Interviewer: The target is RNA polymerase subunit sigma-70 from Actinomycetota, possibly just one domain of it, and the binder is a nanobody.

Target sequence: MTPVRRGAHGEGHLTIGAEFDGILAAARAGAPWAFERLYADLAPVVGGYARLQGSQEPEDITSEVFLGVFAGLSSFTGSEQQFRSWIFTIAYRRVTDERRRRSRRPVTMDADLEIVELLGGDAEQDALDLLGERRVHELCAGLSDDQREVILLRVIGDLAVEDVAHIVGKTAGAVKALQRRGLNALRRQLDRVGVSR

Starting nanobody: EVQLVESGGGLVQAGGSLGLSCSASGLTSSIVLTGWYRQAPGKQREFVARIFWFGSIDYADTVKGRFTISRDNAKNTVYLQMNSLKPEDTAVYYCSSLQLPRDRYWGQGTLVTVSS

Folding the sequences together gives this model.
Amino acid sequence: MTPVRRGAHGEGHLTIGAEFDGILAAARAGAPWAFERLYADLAPVVGGYARLQGSQEPEDITSEVFLGVFAGLSSFTGSEQQFRSWIFTIAYRRVTDERRRRSRRPVTMDADLEIVELLGGDAEQDALDLLGERRVHELCAGLSDDQREVILLRVIGDLAVEDVAHIVGKTAGAVKALQRRGLNALRRQLDRVGVSR
Amino acid sequence: EVQLVESGGGLVQAGGSLGLSCSASGLTSSIVLTGWYRQAPGKQREFVARIFWFGSIDYADTVKGRFTISRDNAKNTVYLQMNSLKPEDTAVYYCSSLQLPRDRYWGQGTLVTVSS
């Protein structure tokens, strides 16, 4: 029995950095460690994004994103930023497809734990996770759907404005405006939630 | 024509253990994601566990530490060992396989009943 269970939560790393090209090449060659590295670093981020977008099947979204990415890996060329953009393009499409399929199902409030992990890494534990769930839901309640989509892709996906614009089908100017209005709305919600905590 | 056949379901007392298996036939690719889902009466189907072809494993929070997924590639079989069962684990358990180029397949399901 190994005494160390790699922490209770995986550490998502949005950026692999200097090793990216080598890892990508190894993954194209079929090396299991390279697939595992890409998945371990990015899957928590994709799962958190799906939850924050209201998915009721965030684990399925995550698995479909990575299976699609790994199936198409031989055709991908580009930077790590372009790789992230590809991942979140697929994630956005899958969440949108889920909404279309689920037109009658209520949106759940299950995004809490993964939001805390994304925003603070392995920040606070079970009790704070329960409190974090309520706070994140309250913060997101102040955003329009368009504002939320832009903010999440910019913050969680760390995507350039132009990439977000292509993903959501808007101009770069519209994305910047939505981001500004969304950040203002978040500030107002933080005043309500954080002060009255 | 991918076919998935679950087995191992049954009645078990709370605190007990049960092992499920999922045999796959007709797979055309080694790049496959296999998982377990469950659906309790009156509830939506929910994710339980999955295993990627490269070995990574994910569990739903509600089953971590109690359930273990594993795979035997020679037999094309995926297993779910369920320990410390609770009445809340009562459900029909479905095996699912997502095979490239992105076809998802489902088994017929196997009933697990956990009595208090």
């Amino acid at each position: 029995m190994t005494p160390v269970r790699r922490g209770a939560h995986g550490e998502g790393h949005l950026t692999i950095g200097a090793e990216f090209d080598g890892i990508l090449a190894a993954a194209r060659a079929g090396a299991p460690w390279a697939f595992e590295r890409l998945y371990a670093d990015l899957a928590p981020v994709v799962g958190g994004y799906a939850r924050l977008q209201g998915s009721q099947e965030p684990e399925d979204i995550t698995s479909e994103v990575f299976l699609g990415v790994f199936a198409g890996l031989s055709s991908f060329t580009g930077s790590e930023q372009q790789f992230r953009s590809w991942i979140f393009t697929i994630a956005y499409r899958r969440v949108t497809d889920e909404r279309r399929r689920r037109s009658r199902r209520p949106v759940t409030m299950d995004a809490d734990l993964e939001i805390v992990e994304l925003l603070g890494g392995d920040a606070e534990q079970d009790a704070l996770d329960l409190l974090g769930e309520r706070r994140v839901h309250e913060l997101c309640a102040g955003l329009s759907d368009d504002q939320r989509e832009v903010i999440l892709l910019r913050v969680i996906g760390d995507l350039a404005v132009e990439d977000v614009a292509h993903i959501v089908g808007k101009t770069a100017g519209a994305v910047k405006a939505l981001q500004r209005r969304g950040l203002n709305a978040l500030r107002r919600q933080l005043d309500r939630v954080g002060v009255s905590r | 024509e991918v076919q998935l056949v679950e087995s191992g379901g049954g009645l078990v007392q709370a605190g007990g253990s049960l092992g499920l298996s999922c045999s796959a036939s007709g797979l055309t690719s080694s790049i496959v994601l296999t998982g377990w889902y469950r659906q309790a009466p009156g509830k939506q189907r929910e994710f339980v566990a999955r295993i990627f072809w490269f070995g990574s494993i994910d569990y739903a929070d509600t089953v971590k530490g109690r359930f273990t997924i594993s795979r035997d590639n020679a037999k094309n079989t995926v297993y779910l060992q369920m320990n410390s069962l609770k009445p809340e684990d009562t459900a029909v358990y479905y095996c699912s396989s997502l095979q490239l180029p992105r076809d998802r397949y489902w088994g017929q399901g196997t009933l697990v009943t956990v009595s208090s």

Where is the site?

Designer: On a helical surface that includes target Y39, D60, S63, L67 and F70. Numbering runs sequentially along each chain, with no antibody scheme. All structures and binding effects here are computed, and none has been checked by experiment.

Interviewer: What does L33A, in the nanobody's CDR1 loop, do?

Designer: Predicted affinity decreases. Leucine rests against target S63, and alanine may be too small to fill that space, though the mutant has no reliable pose to confirm this. The starting design remains the baseline, the best design so far.

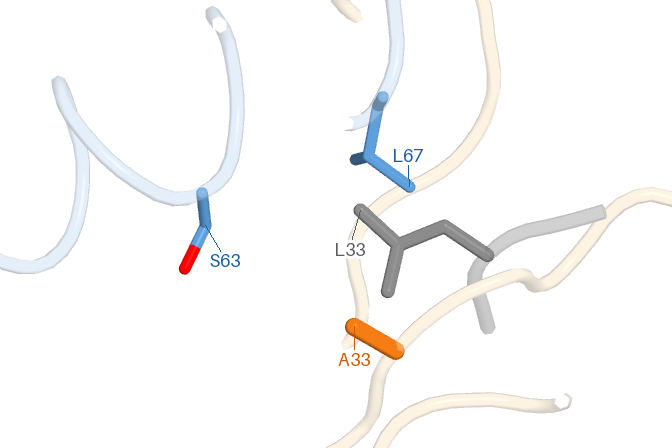
L33A near target S63 and L67, with the old side chain gray, the new one orange and target residues blue. The close-ups each come from a single predicted structure, whose polar contacts are dashed; some don't hold up in repeat predictions, and the text doesn't count them.

Interviewer: And L100R, in CDR3?

Designer: Predicted affinity increases, making this mutant the baseline. Leucine lies against target L67 and A71, whereas the long, charged arginine only grazes L67. The contacts don't explain the gain.

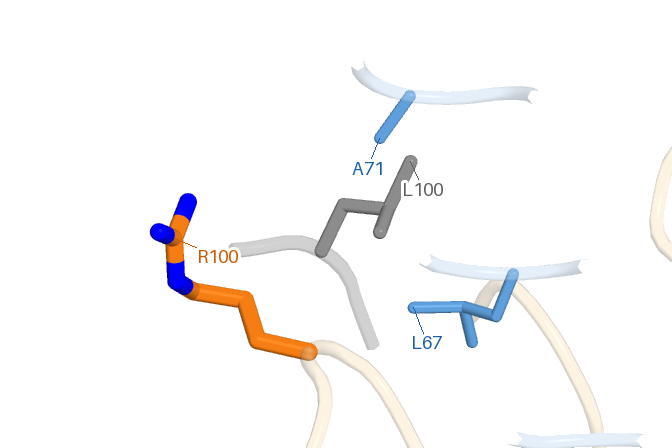
L100R beside target L67 and A71.

Interviewer: What about W53S, in CDR2?

Designer: It brings a large decrease in predicted affinity. Tryptophan's broad ring meets target F70, and the serine mutant cannot be placed with confidence. A small polar side chain probably cannot cover that hydrophobic surface.

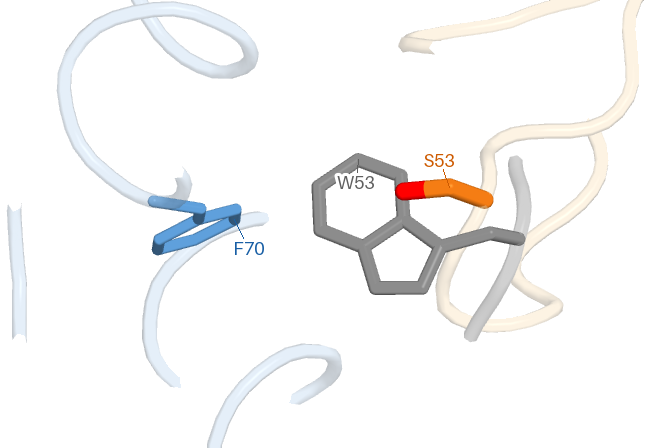
W53S near target F70, with the mutant laid onto the baseline's pose.

Interviewer: How does D58N/L98I, spanning CDR2 and CDR3, fare?

Designer: Predicted affinity decreases sharply. In the baseline, D58 touches and hydrogen-bonds to target Y39, while L98 contacts target E64 and L67. Asparagine removes a charge and isoleucine branches closer to the backbone, but the resulting pose is uncertain and neither mutation can be singled out.

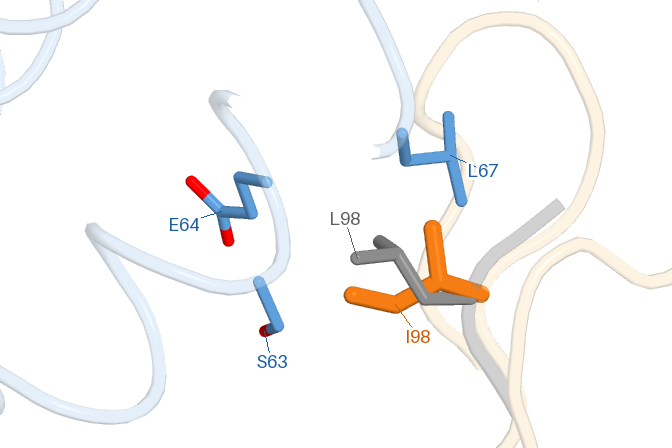
L98I near target S63, E64 and L67, with the mutant laid onto the baseline's pose.

Interviewer: And D58G alone?

Designer: Predicted affinity again decreases greatly, and no dependable pose emerges. Glycine has no side chain to accept a hydrogen bond from target Y39, and it loosens the backbone. Either could contribute.

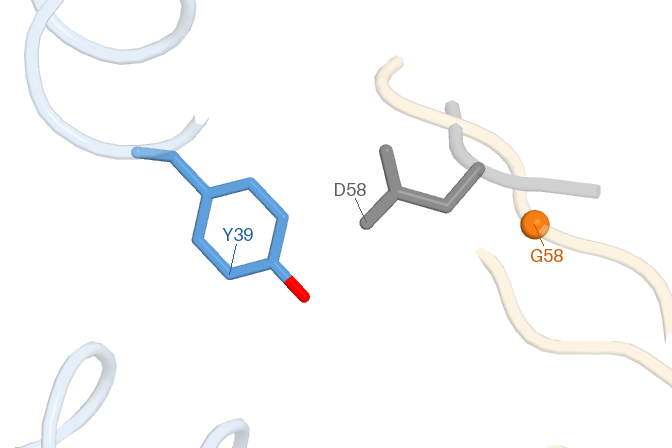
D58G beside target Y39.

Interviewer: What happens with V32G, in CDR1?

Designer: This one increases predicted affinity and joins L100R in the baseline. Valine has no consistent target contact, and glycine just brushes target L67. So faint a contact explains little; perhaps the loop settles more easily without the branched side chain.

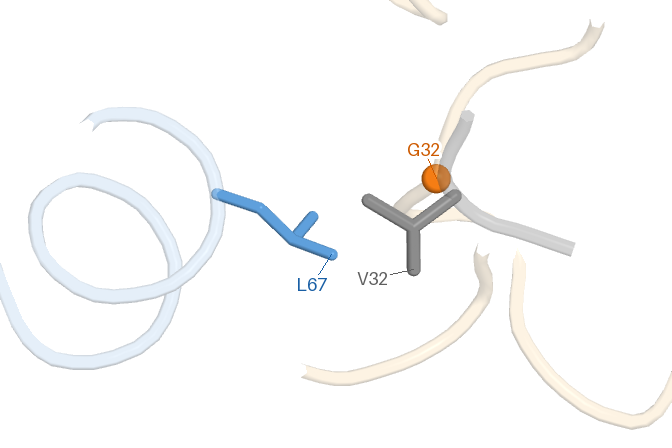
V32G near target L67.

Interviewer: How about S56A, in CDR2?

Designer: Predicted affinity decreases. Both serine and alanine sit against target Y39, so the contacts show no clear cause. Serine's hydroxyl may suit this partly polar environment better.

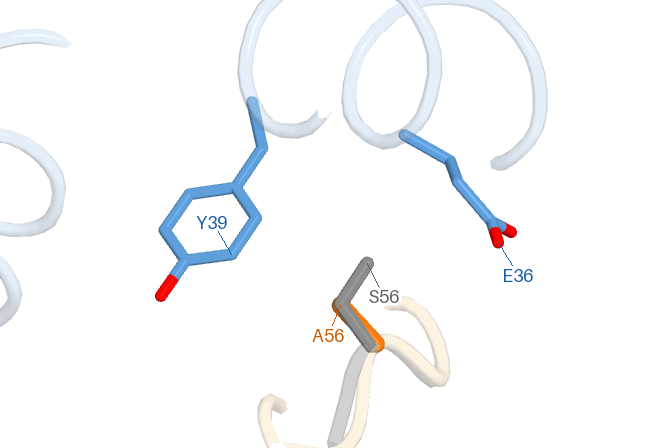
S56A near target E36 and Y39.

Interviewer: What comes of L33V/L98M, in CDR1 and CDR3?

Designer: An increase in predicted affinity, so both mutations enter the baseline. Valine touches target S63 more lightly than leucine does. At 98, methionine keeps the contacts with target E64 and L67 but gives up S63, and nearby binder P101 gains a contact with target G68. Flexible methionine may fit the helix better, but the credit belongs to the pair.

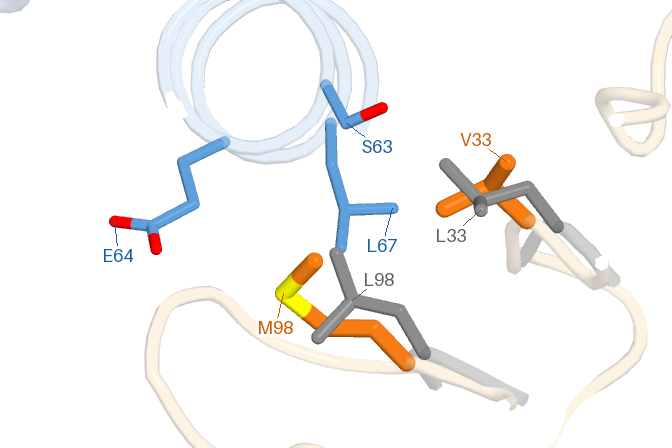
L33V/L98M near target S63, E64 and L67.

Interviewer: And F54M/P101F, in CDR2 and CDR3?

Designer: Predicted affinity decreases steeply. F54 nestles among target P32, F35, E36, Y39 and F70, while methionine reaches only F35 and F70. P101 lies on target L67 and G68, but phenylalanine there finds no lasting partner. Binder W53 also loses target L67, and binder R102 loses its salt bridge to target D97. Both replacements are hydrophobic, which suggests that shape matters at one or both positions.

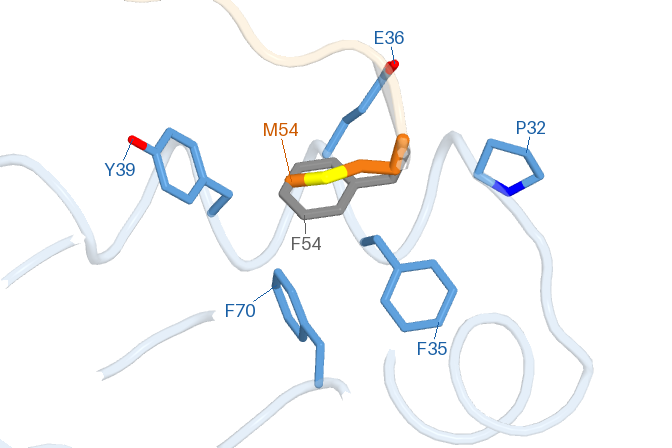
F54M among target P32, F35, E36, Y39 and F70.

Interviewer: What does R104F do in CDR3?

Designer: It decreases predicted affinity. Arginine forms a salt bridge with target D60; phenylalanine still touches that aspartate but offers no opposite charge, which is the likely cost. Binder P101 also loses contact with target G68.

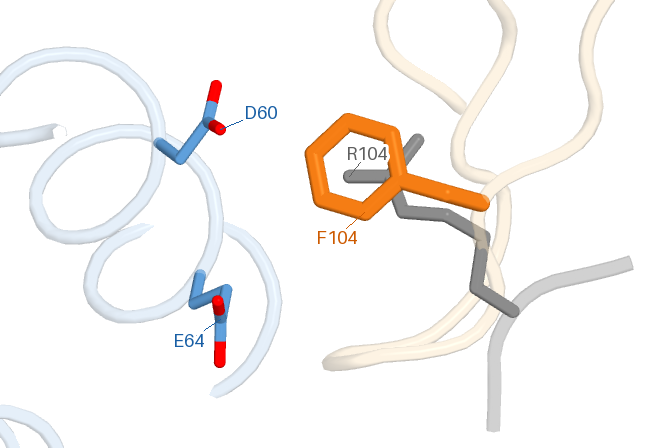
R104F near target D60 and E64.

Interviewer: And F54Y, back in CDR2?

Designer: The decrease in predicted affinity is large, and the nanobody adopts a different pose. Tyrosine leaves phenylalanine's niche around target F35, Y39 and F70, instead hydrogen-bonding to the backbone of target L131 and touching target L183. The original niche may have no room or partner for the added hydroxyl.

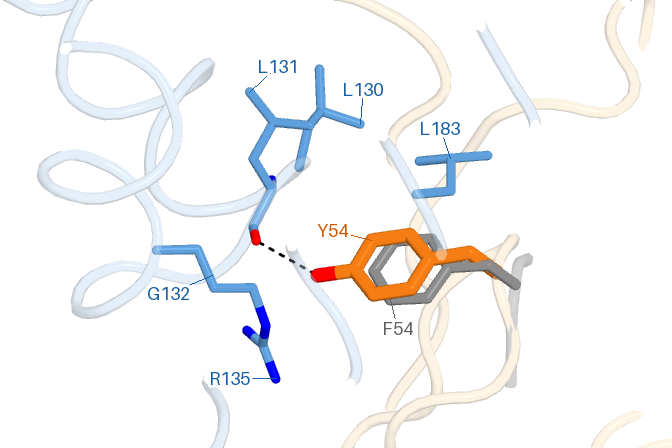
F54Y near target L131, R135 and L183, with the old binder laid onto the new pose.

Interviewer: What about D58Y/R100Y, in CDR2 and CDR3?

Designer: Predicted affinity decreases markedly. Y58 still touches target Y39 but lacks aspartate's hydrogen bond, and binder R50 loses its own bond to Y39. Y100 trades arginine's light touch on target L67 for contacts with G68 and A71, while binder P101 comes away from L67 and G68. The lost hydrogen bonds are a plausible cause, though either mutation could contribute.

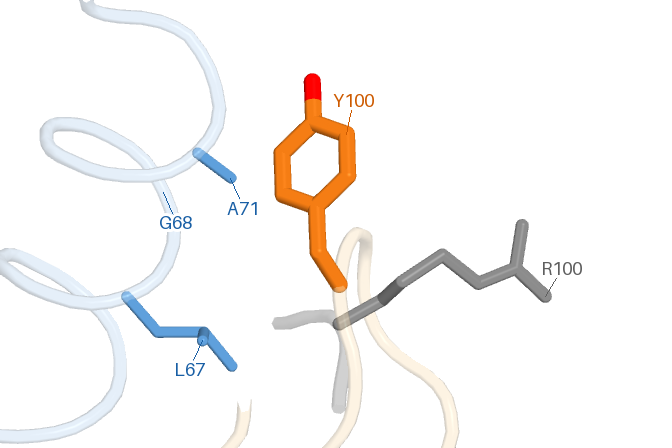
R100Y near target L67, G68 and A71.

Interviewer: How does V33P/S56T, in CDR1 and CDR2, compare?

Designer: It shows a large decrease in predicted affinity. Valine's faint contact with target S63 gives way to proline against L67, and threonine stays on target Y39 as serine does. Binder W53 shifts from target L67 toward F35, and binder P101 loses target G68. Proline's rigid backbone or threonine's extra methyl might disturb the loops, but their effects can't be separated.

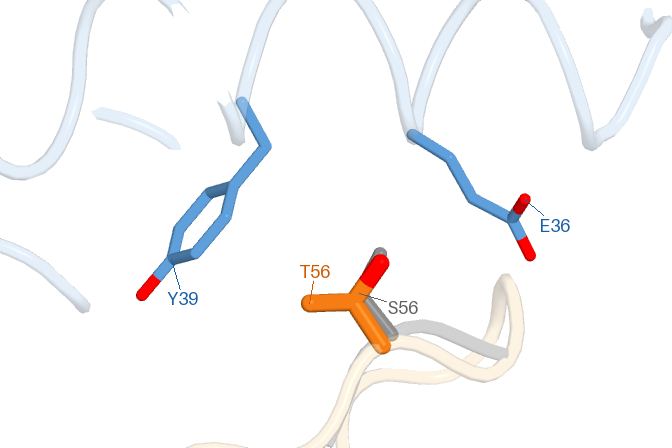
S56T near target E36 and Y39.

Interviewer: And G55R/D58L, both in CDR2?

Designer: Predicted affinity decreases. Glycine skims target E36, yet arginine makes no stable contact despite its complementary charge. Leucine leans on target E59 and cannot supply aspartate's hydrogen bond to Y39, which may be part of the cost. Binder R50 no longer packs against target E59, and binder W53 again exchanges target L67 for F35.

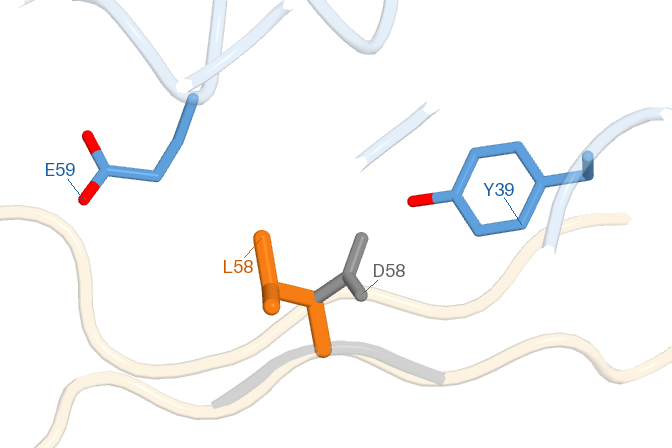
D58L near target Y39 and E59, with the old binder laid onto the new pose.

Interviewer: What about R100F/P101K, in CDR3?

Designer: Predicted affinity is essentially unchanged, so the baseline stays. Phenylalanine reaches target F70 and A71, where arginine only grazes L67, but lysine loses proline's hold on target L67 and G68. Binder I31, V33 and W53 gain contacts with target F70, L67 and F35, respectively, while binder F54 loses F70 and binder R102 loses its salt bridge to target D97. Gains and losses may cancel.

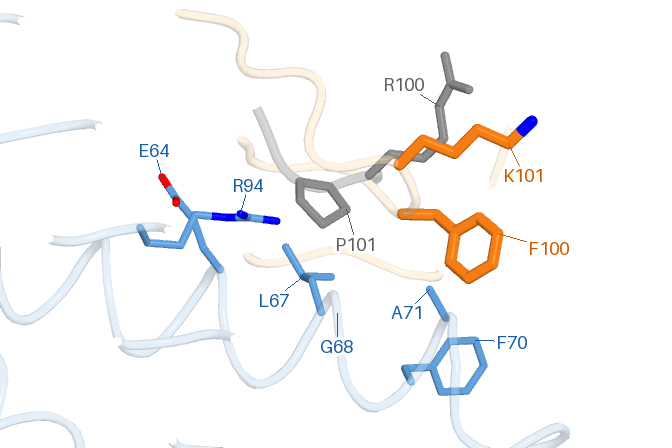
R100F/P101K near target L67, G68, F70 and A71.

Interviewer: Which design comes out best overall?

Designer: The one carrying V32G/L33V/L98M/L100R. Its predicted affinity is far higher than the starting design's, and its modeled interface is moderately confident.

Final sequence: EVQLVESGGGLVQAGGSLGLSCSASGLTSSIGVTGWYRQAPGKQREFVARIFWFGSIDYADTVKGRFTISRDNAKNTVYLQMNSLKPEDTAVYYCSSMQRPRDRYWGQGTLVTVSS

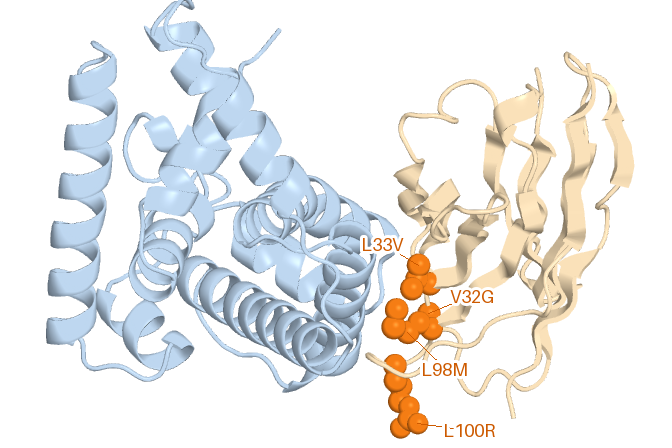
The whole final complex, with the target pale blue, the binder pale orange and the side chains changed by V32G/L33V/L98M/L100R as orange spheres.

Interviewer: So what does this target want from a binder?

Designer: The predictions favor an aromatic CDR2, with W53 against target L67 and F70, and F54 in the niche formed by target P32, F35, E36, Y39 and F70. Serine at 53 is very costly, as is even an added hydroxyl at 54.

Beside those rings, they favor polar partners. Binder D58 and R50 hydrogen-bond to target Y39, with the small S56 alongside, and every mutant that replaces D58 or S56 has lower predicted affinity, although several carry a second mutation. Target D60 takes a hydrogen bond from framework Y37 and a salt bridge from binder R104, where a positive charge appears preferable to a ring.

Along the target helix from S63 to A71, the favored binder combination is glycine at 32, valine at 33 paired with methionine at 98, and arginine at 100, with P101 resting on the helix. Positions 100 and 101 seem to allow some freedom when changed together. The models argue against shrinking position 33 to alanine, disturbing the rings at 53 and 54, or trading the polar bonds to target Y39 and D60 for hydrophobic contact alone.